Side-chain swaps in an antibody Fv modelled against a HicA-family toxin

The target was a HicA-family addiction module toxin from Bacteria candidate phyla, possibly a single domain of it: MTDDLGWRELINLAGVCWFVIFEGGKHTKVKAKSGKFITTIPRHHKLDRNLVKGIIKQFRLFGCDC

The starting Fv comprised heavy (HC) and light (LC) variable domains: VH: QVQLVQSGAEVKKPGSSVKVSCKASGGSIRNLIISWVRQAPGQGLEWMGWIWQAVGITNYAQKFQGRVIITADESSNTAYMELNSLKSEDTAVYYCAKYANGLGGGGSITFVRALDIWGQGTMVTVSS VL: DIVLTQTPLSLPVSLGDQASISCRSSQSLLDSYGGSDLHWYLQKPGQSPKLLIYKVSNRYSGVPDRFSGSGSGTDFTLKISRVEAEDLGVYFCSQYTESNRYTFGAGTKLELK

The predicted pose of the binder on its target:
Amino acid sequence: MTDDLGWRELINLAGVCWFVIFEGGKHTKVKAKSGKFITTIPRHHKLDRNLVKGIIKQFRLFGCDC
Amino acid sequence: QVQLVQSGAEVKKPGSSVKVSCKASGGSIRNLIISWVRQAPGQGLEWMGWIWQAVGITNYAQKFQGRVIITADESSNTAYMELNSLKSEDTAVYYCAKYANGLGGGGSITFVRALDIWGQGTMVTVSS
Amino acid sequence: DIVLTQTPLSLPVSLGDQASISCRSSQSLLDSYGGSDLHWYLQKPGQSPKLLIYKVSNRYSGVPDRFSGSGSGTDFTLKISRVEAEDLGVYFCSQYTESNRYTFGAGTKLELK
Repeated sequence: MTDDLGWRELINLAGVCWFVIFEGGKHTKVKAKSGKFITTIPRHHKLDRNLVKGIIKQFRLFGCDC
Repeated sequence: QVQLVQSGAEVKKPGSSVKVSCKASGGSIRNLIISWVRQAPGQGLEWMGWIWQAVGITNYAQKFQGRVIITADESSNTAYMELNSLKSEDTAVYYCAKYANGLGGGGSITFVRALDIWGQGTMVTVSS
Repeated sequence: DIVLTQTPLSLPVSLGDQASISCRSSQSLLDSYGGSDLHWYLQKPGQSPKLLIYKVSNRYSGVPDRFSGSGSGTDFTLKISRVEAEDLGVYFCSQYTESNRYTFGAGTKLELK
């Protein structure tokens, strides 16, 4: 169930996907190791269900087996 | 503090299956990445696969693909490893262990991709 | 799959000796970020493995400073500057790569002469 996920879980997933992260205050930027921008992740304990699904979809599009 | 406690020793016949449990405390199994690692008597460690239930990811070692099923049940806070079509070569201690989530405090992030907390092990003996 | 070859397989020592254990990888472990997920574990008799060193050279929490790790690419070393009785057991190296899979070396048994 993806509707219980927050910033920490999605950052861990970006690590599993071997993406690169950059801190930006209230949001974290996620890039592919090529340097291509993937998405941002708001820094909240729990995130909106549709936002989480969208972020995971973006990770999949950039080659994450998730 | 996360702790992992495994089910008791089992004796199985060739051709049967075994399902070993790994109950977490001090954290939700859903949010842990749990690996299964086995050790035949007097032998080294052999990674079998891992699961992360929260995002629905399972990753299996090629050697065990098709014979191993790794699952997790949030309601019982327990992960499971099922190994099918058992042979005498599958006699081993089976460990569960968790991925070290070595994220730094605040905005710092350090990924530590090692296994930091291990269960006590479950002996599975396959004999005819 | 990546093969990790440990040498020696058995290392007899006296207490107070320096010990050195080698781990050689069949492929470079250099990742896209300039590091390596090469780790060391100690399994004491009758116990589960315990993490000692992560990412080549970083001591895990509570690990004494007599343990040190080094290496790069395909060649990695664990050193114990002064062996103590609690250091006896089997040492394993392990790797984790961008394929998100672990492999282990066969182990090195550190034992008294």

Numbering is sequential along each chain, and residues without an HC or LC label belong to the target. All structures and changes in binding came from a computational model that assessed predicted interfaces; none was measured.

The site spanned the helix from Trp7 to Val16, the following loop bearing Trp18, and the strand beginning at Val20. In the starting model, CDR-H2 lay against Glu9, Asn12, Leu13 and Val16, while CDR-H3 reached Trp7, Ile11, Gly15 and Ile21. The LC loops gathered around Trp18 and Lys33. Each variant was compared with the parent sequence, meaning the best design up to that point.

(1) HC p.Ile57Tyr in CDR-H2 and HC p.Gly107Tyr in CDR-H3 were together predicted to weaken binding. HC Ile57 had rested on Cys66, and HC Gly107 had grazed Glu23. The variant could not be placed reliably, so poor accommodation of either aromatic ring remained conjecture. The parent sequence was retained.

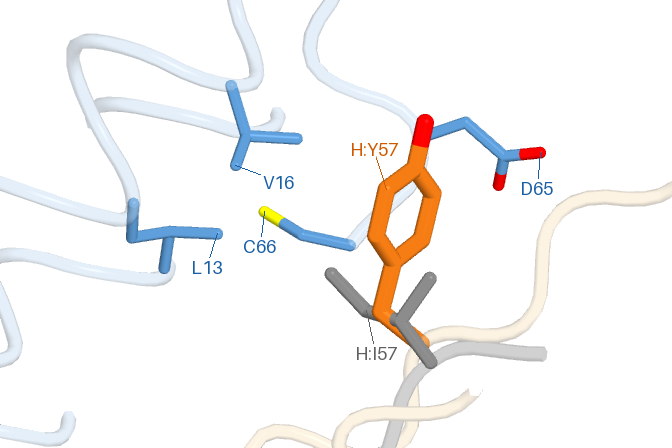
HC p.Ile57Tyr with target Leu13, Val16, Asp65 and Cys66, showing the old side chain in gray, the new one in orange and target residues in blue. Dashes in these pictures mark polar contacts in a single prediction; the text follows the consensus of the predictions, so the two can differ.

(2) The variant with HC p.Trp52Phe in CDR-H2 and HC p.Ile109Val in CDR-H3 ranked higher. The smaller ring at HC 52 kept Glu9 and Leu13 but released Asn12 and Val16. HC Val109 stayed on Ile21 and exchanged Trp7 for Glu23. Trimming these hydrophobic side chains may have eased the fit against helix and strand, although their contributions were not separated. Both entered the parent sequence.

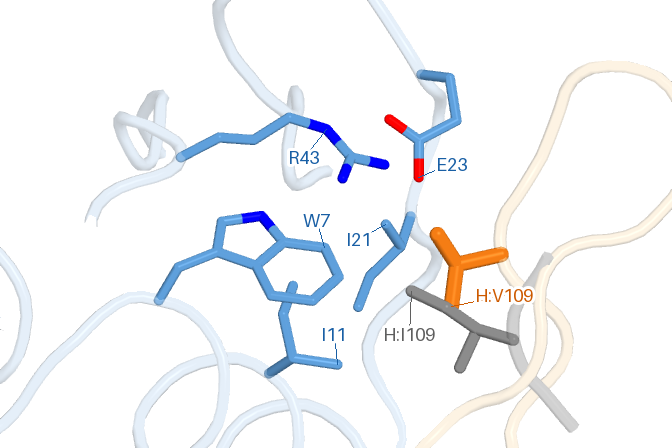
HC p.Ile109Val with target Trp7, Ile11, Ile21 and Glu23.

(3) Combining HC p.Asn31Ser in CDR-H1 with LC p.Ser32Pro in CDR-L1 left the ranking essentially unchanged. HC 31 traded a marginal contact with Glu9 for one with Asn12. The proline ring sat more fully against Lys33 than serine had, and the LC Tyr96 backbone gained a hydrogen bond to Trp18. These gains brought no evident net benefit, and neither swap was kept.

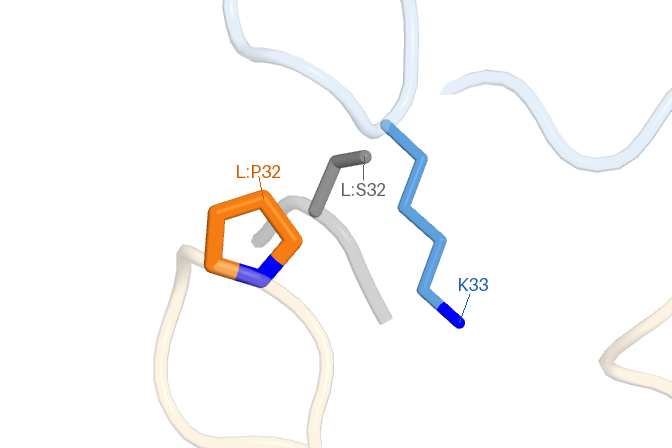
LC p.Ser32Pro with target Lys33, the old binder superimposed on the new pose.

(4) HC p.Ala54Tyr in CDR-H2, paired with HC p.Arg113Glu in CDR-H3, was predicted to destabilize the complex. HC Ala54 had only brushed Met1 and Leu5, whereas HC Arg113 had hydrogen-bonded to the Gly15 backbone and lain against Trp18. No dependable pose emerged. Glutamate cannot ordinarily donate a hydrogen bond to a backbone carbonyl, which offered one explanation, but the added bulk at HC 54 could also have contributed. Both were discarded.

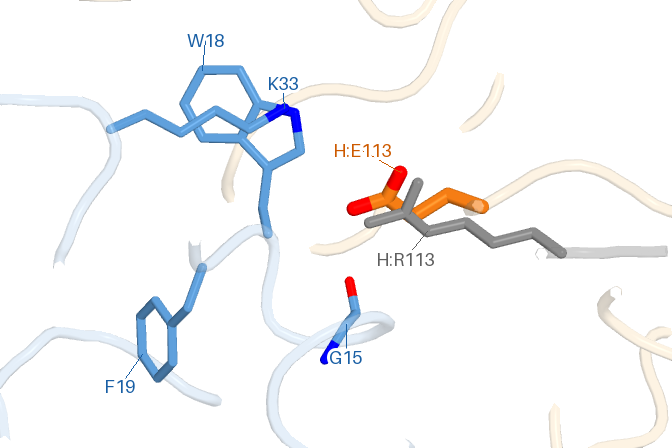
HC p.Arg113Glu with target Gly15, Trp18, Phe19 and Lys33.

(5) With HC p.Gly107Thr in CDR-H3 and LC p.Tyr33Glu in CDR-L1, predicted binding stayed about level. The threonine lost the glycine's faint contacts with Phe22 and Glu23. LC Glu33 still lay on Val20 and met Phe22 instead of Lys33, suggesting that an aromatic ring was dispensable there. The parent sequence stood.

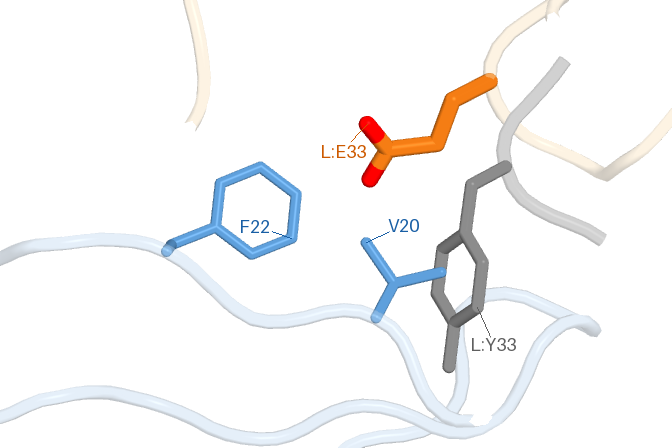
LC p.Tyr33Glu with target Val20 and Phe22, the old binder superimposed on the new pose.

(6) HC p.Ile33His in CDR-H1 and LC p.Asp31Pro in CDR-L1 gave a variant that ranked lower. HC Ile33 had packed against Asn12 and Val16, but the more polar histidine scarcely reached Val16. Neither residue at LC 31 engaged the target consistently, though neighbouring contacts with Trp18 and Lys33 shifted. Lost helix packing or a proline-constrained loop could have been responsible, and the pair was dropped.

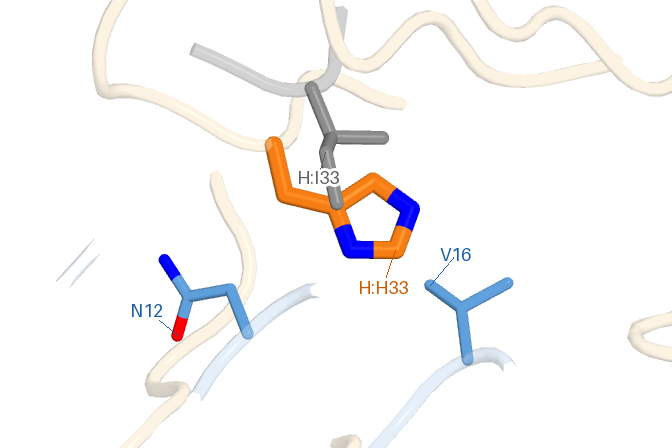
HC p.Ile33His with target Asn12 and Val16.

(7) Together, HC p.Val55Tyr in CDR-H2 and HC p.Ser108Met in CDR-H3 were predicted to weaken binding severely. The original small side chains had sat against Leu13 and Phe22, respectively. Crowding by their larger replacements was plausible, but the model found no trustworthy arrangement in which to check it. Neither was carried forward.

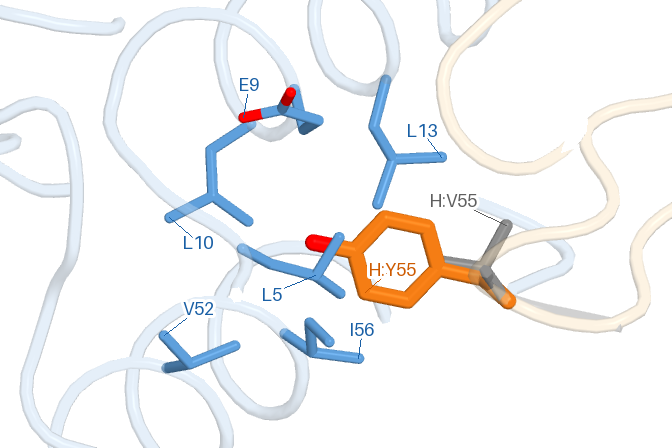
HC p.Val55Tyr with target Leu5, Glu9, Leu10 and Leu13.

(8) The single swap HC p.Asn31Arg in CDR-H1 was predicted to strengthen binding. Where asparagine had hardly reached Glu9, the long, cationic arginine formed salt bridges with Asp4 and Glu9 and a hydrogen bond to the Asp4 backbone. HC Arg30 also paired with Asp4, while HC Val109 left Glu23. Charge complementarity with this acidic patch probably explained the gain, and the variant became the parent sequence.

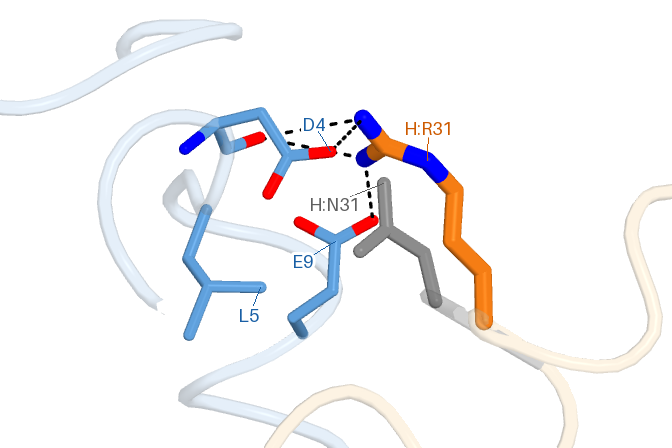
HC p.Asn31Arg with target Asp4, Leu5 and Glu9.

(9) HC p.Arg31Ser in CDR-H1, combined with HC p.Gly102Tyr in CDR-H3, was predicted to stabilize the complex. The CDR-H1 salt bridges disappeared, but HC Ser31 hydrogen-bonded to Glu9 and, through its backbone, to Asn12. HC 102, previously without lasting contact, now laid a ring against Trp7, Ile11 and Ile21 and formed hydrogen bonds with Glu23 and Arg43. Tyrosine's nonpolar face and polar tip appeared to suit this mixed surface, though its effect was not isolated. Both swaps were adopted.

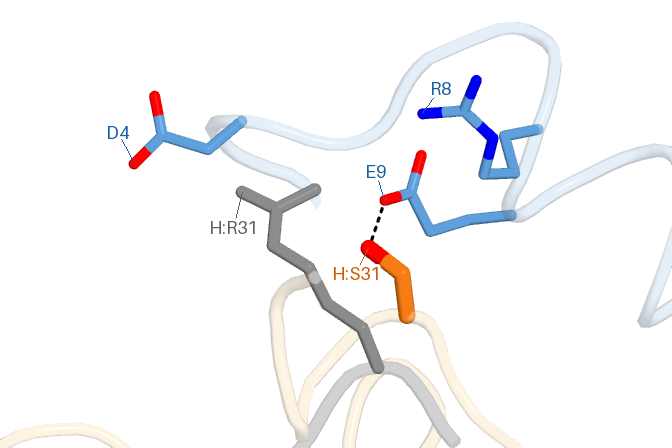
HC p.Arg31Ser with target Asp4, Arg8 and Glu9.

(10) A variant carrying HC p.Ile57Leu in CDR-H2 and LC p.Glu98Arg in CDR-L3 ranked alongside the parent sequence. The leucine left Cys66 and only skimmed Leu13. At LC 98, a salt bridge with Lys33 gave way to neighbouring positive charges, but the arginine still lay against Trp18 and added a backbone hydrogen bond to it. The salt bridge therefore seemed replaceable. Neither swap was retained.

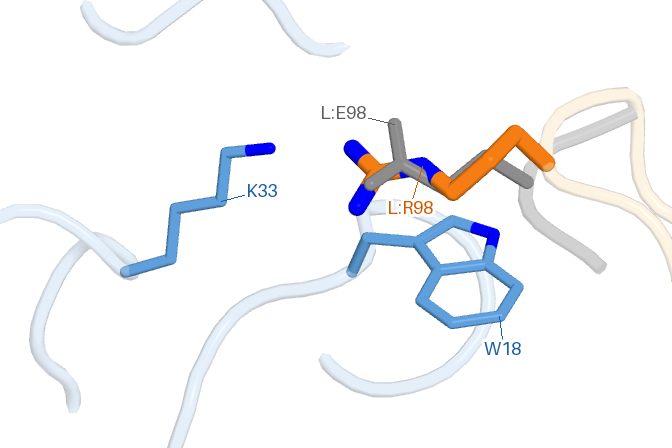
LC p.Glu98Arg with target Trp18 and Lys33.

(11) On its own, HC p.Ser31Asp in CDR-H1 was predicted to destabilize the complex. The serine's hydrogen bonds to Glu9 and Asn12 vanished, and a carboxylate now stood near Glu9. Elsewhere, hydrophobic contacts rearranged and LC Glu98 lost its salt bridge. Repulsion from the acidic patch was the likely cause, consistent with the benefit of arginine in variant 8. Serine was kept.

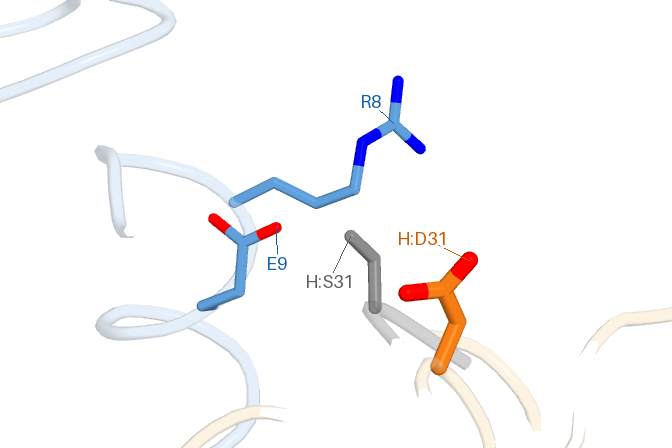
HC p.Ser31Asp with target Arg8 and Glu9.

(12) Introducing HC p.Arg113Tyr in CDR-H3 and LC p.Glu98Tyr in CDR-L3 produced a lower-ranking variant. HC Tyr113 preserved the Gly15 hydrogen bond and added one to the Phe19 backbone. LC Tyr98 gave up Lys33 but reached Cys17, Cys64 and the backbones of Gly63 and Asp65. Meanwhile, HC Tyr102 lost Trp7 and LC Asn100 lost its bond to Val16. The new contacts may have come at the cost of established ones, and the parent sequence remained in place.

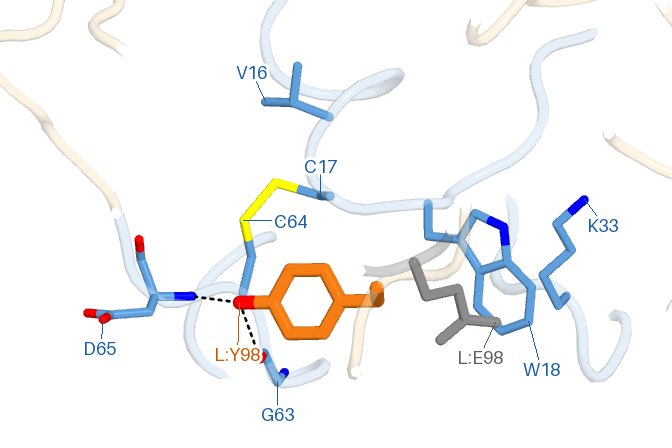
LC p.Glu98Tyr with target Cys17, Trp18, Lys33, Gly63, Cys64 and Asp65.

(13) For HC p.Arg113Met in CDR-H3 with LC p.Tyr96Phe in CDR-L3, the model predicted much weaker binding. Methionine touched Gly15 and Val16 but lost the hydrogen bond and the Trp18 contact. LC Phe96 held Trp18 and added Val16, while HC Tyr102 withdrew from Trp7 and Ile11. Because tyrosine at HC 113 had kept the Gly15 bond in a variant that also ranked lower, that bond alone seemed insufficient to explain the pattern. Both swaps were rejected.

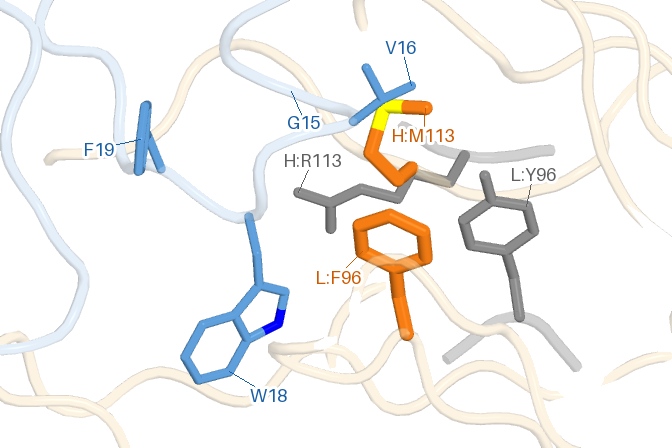
HC p.Arg113Met and LC p.Tyr96Phe with target Gly15, Val16, Trp18 and Phe19.

(14) HC p.Tyr99Leu in CDR-H3 made little difference to predicted binding. The tyrosine had been only loosely associated with Gly15 and Val16, and leucine made no persistent contact. HC Ile33 regained Asn12 as HC Ile57 left Cys66. The position appeared peripheral, and tyrosine stayed.

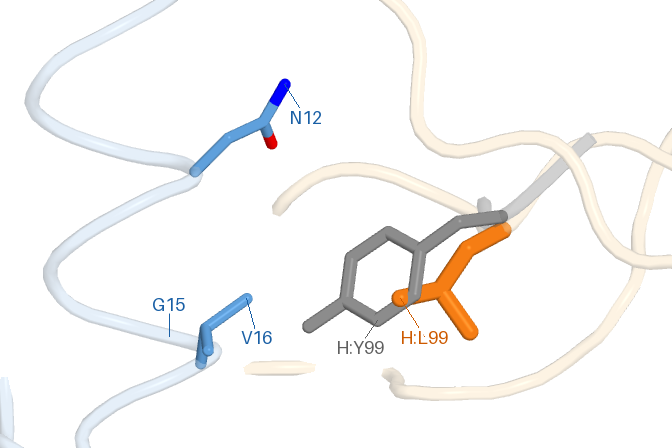
HC p.Tyr99Leu with target Asn12, Gly15 and Val16.

(15) HC p.Arg30Trp in CDR-H1 and HC p.Asn101Asp in CDR-H3 were jointly predicted to strengthen binding. An arginine hydrogen bond to the Asp3 backbone was replaced by indole packing across Asp4, Leu5 and Glu9. HC 101 lost its slight contact with Asn12, and HC Ser31 lost its hydrogen bonds. Broader surface coverage by tryptophan may have outweighed these losses, although an indirect effect of the aspartate was not excluded. Both joined the parent sequence.

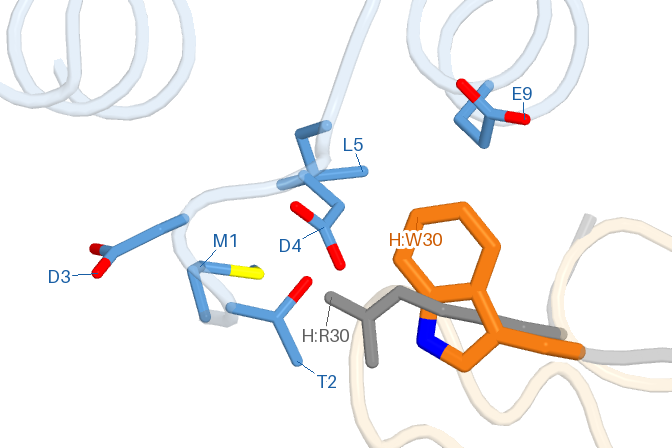
HC p.Arg30Trp with target Asp3, Asp4, Leu5 and Glu9.

(16) The combination of HC p.Ile57Val in CDR-H2 and LC p.Ser32Asp in CDR-L1 ranked lower. The two positions still touched Cys66 and Lys33, respectively, so their own contacts did not explain the result. Hydrogen bonds to Asp65 and Val16 appeared elsewhere, while HC Phe52 and HC Ala54 lost some helix packing and HC Gly107 lost its backbone bond with Glu23. Neither swap was adopted.

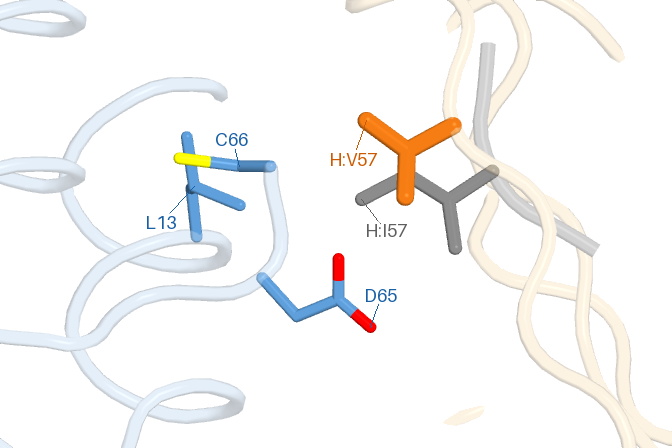
HC p.Ile57Val with target Leu13, Asp65 and Cys66.

The best design was variant 15, which ranked far higher than the start and had a confidently predicted interface. It carried HC p.Arg30Trp, p.Asn31Ser, p.Trp52Phe, p.Asn101Asp, p.Gly102Tyr and p.Ile109Val, with the LC unchanged.

Its sequence was: VH: QVQLVQSGAEVKKPGSSVKVSCKASGGSIWSLIISWVRQAPGQGLEWMGWIFQAVGITNYAQKFQGRVIITADESSNTAYMELNSLKSEDTAVYYCAKYADYLGGGGSVTFVRALDIWGQGTMVTVSS VL: DIVLTQTPLSLPVSLGDQASISCRSSQSLLDSYGGSDLHWYLQKPGQSPKLLIYKVSNRYSGVPDRFSGSGSGTDFTLKISRVEAEDLGVYFCSQYTESNRYTFGAGTKLELK

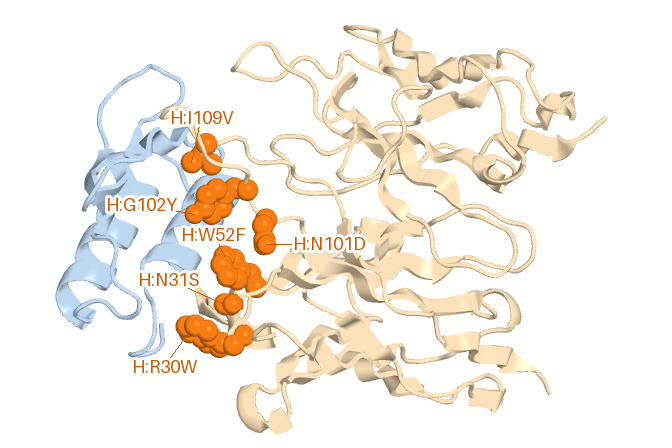
The whole final complex, with the target in pale blue, the binder in pale orange and side chains that differ from the start as orange spheres.

The predictions favored covering the target's helix and adjacent strand with well-fitted hydrophobic side chains: tryptophan at HC 30 over Asp4, Leu5 and Glu9, phenylalanine at HC 52 against Leu13, and tyrosine at HC 102 against Trp7 and Ile11. HC Trp50 and HC Phe111 completed the helix packing, while HC Gly107 and HC Val109 formed backbone hydrogen bonds with the strand. Near Glu9, HC 31 suited arginine or, alongside HC Tyr102, serine, and negative charge was best avoided.

Around Gly15 and Trp18, the predictions favored retaining HC Arg113, supported by LC Tyr96 and the hydrogen bonds of LC Asn100, whereas LC 33, LC 98 and HC 99 appeared more tolerant. Every variant that replaced HC Arg113, or placed tyrosine at HC 54, 55 or 57, ranked lower. Those swaps, like most of the favorable ones, were made in pairs, so their individual effects remained inferences. Overall, the model favored adding bulk where the target appeared to leave room, while keeping CDR-H2 compact.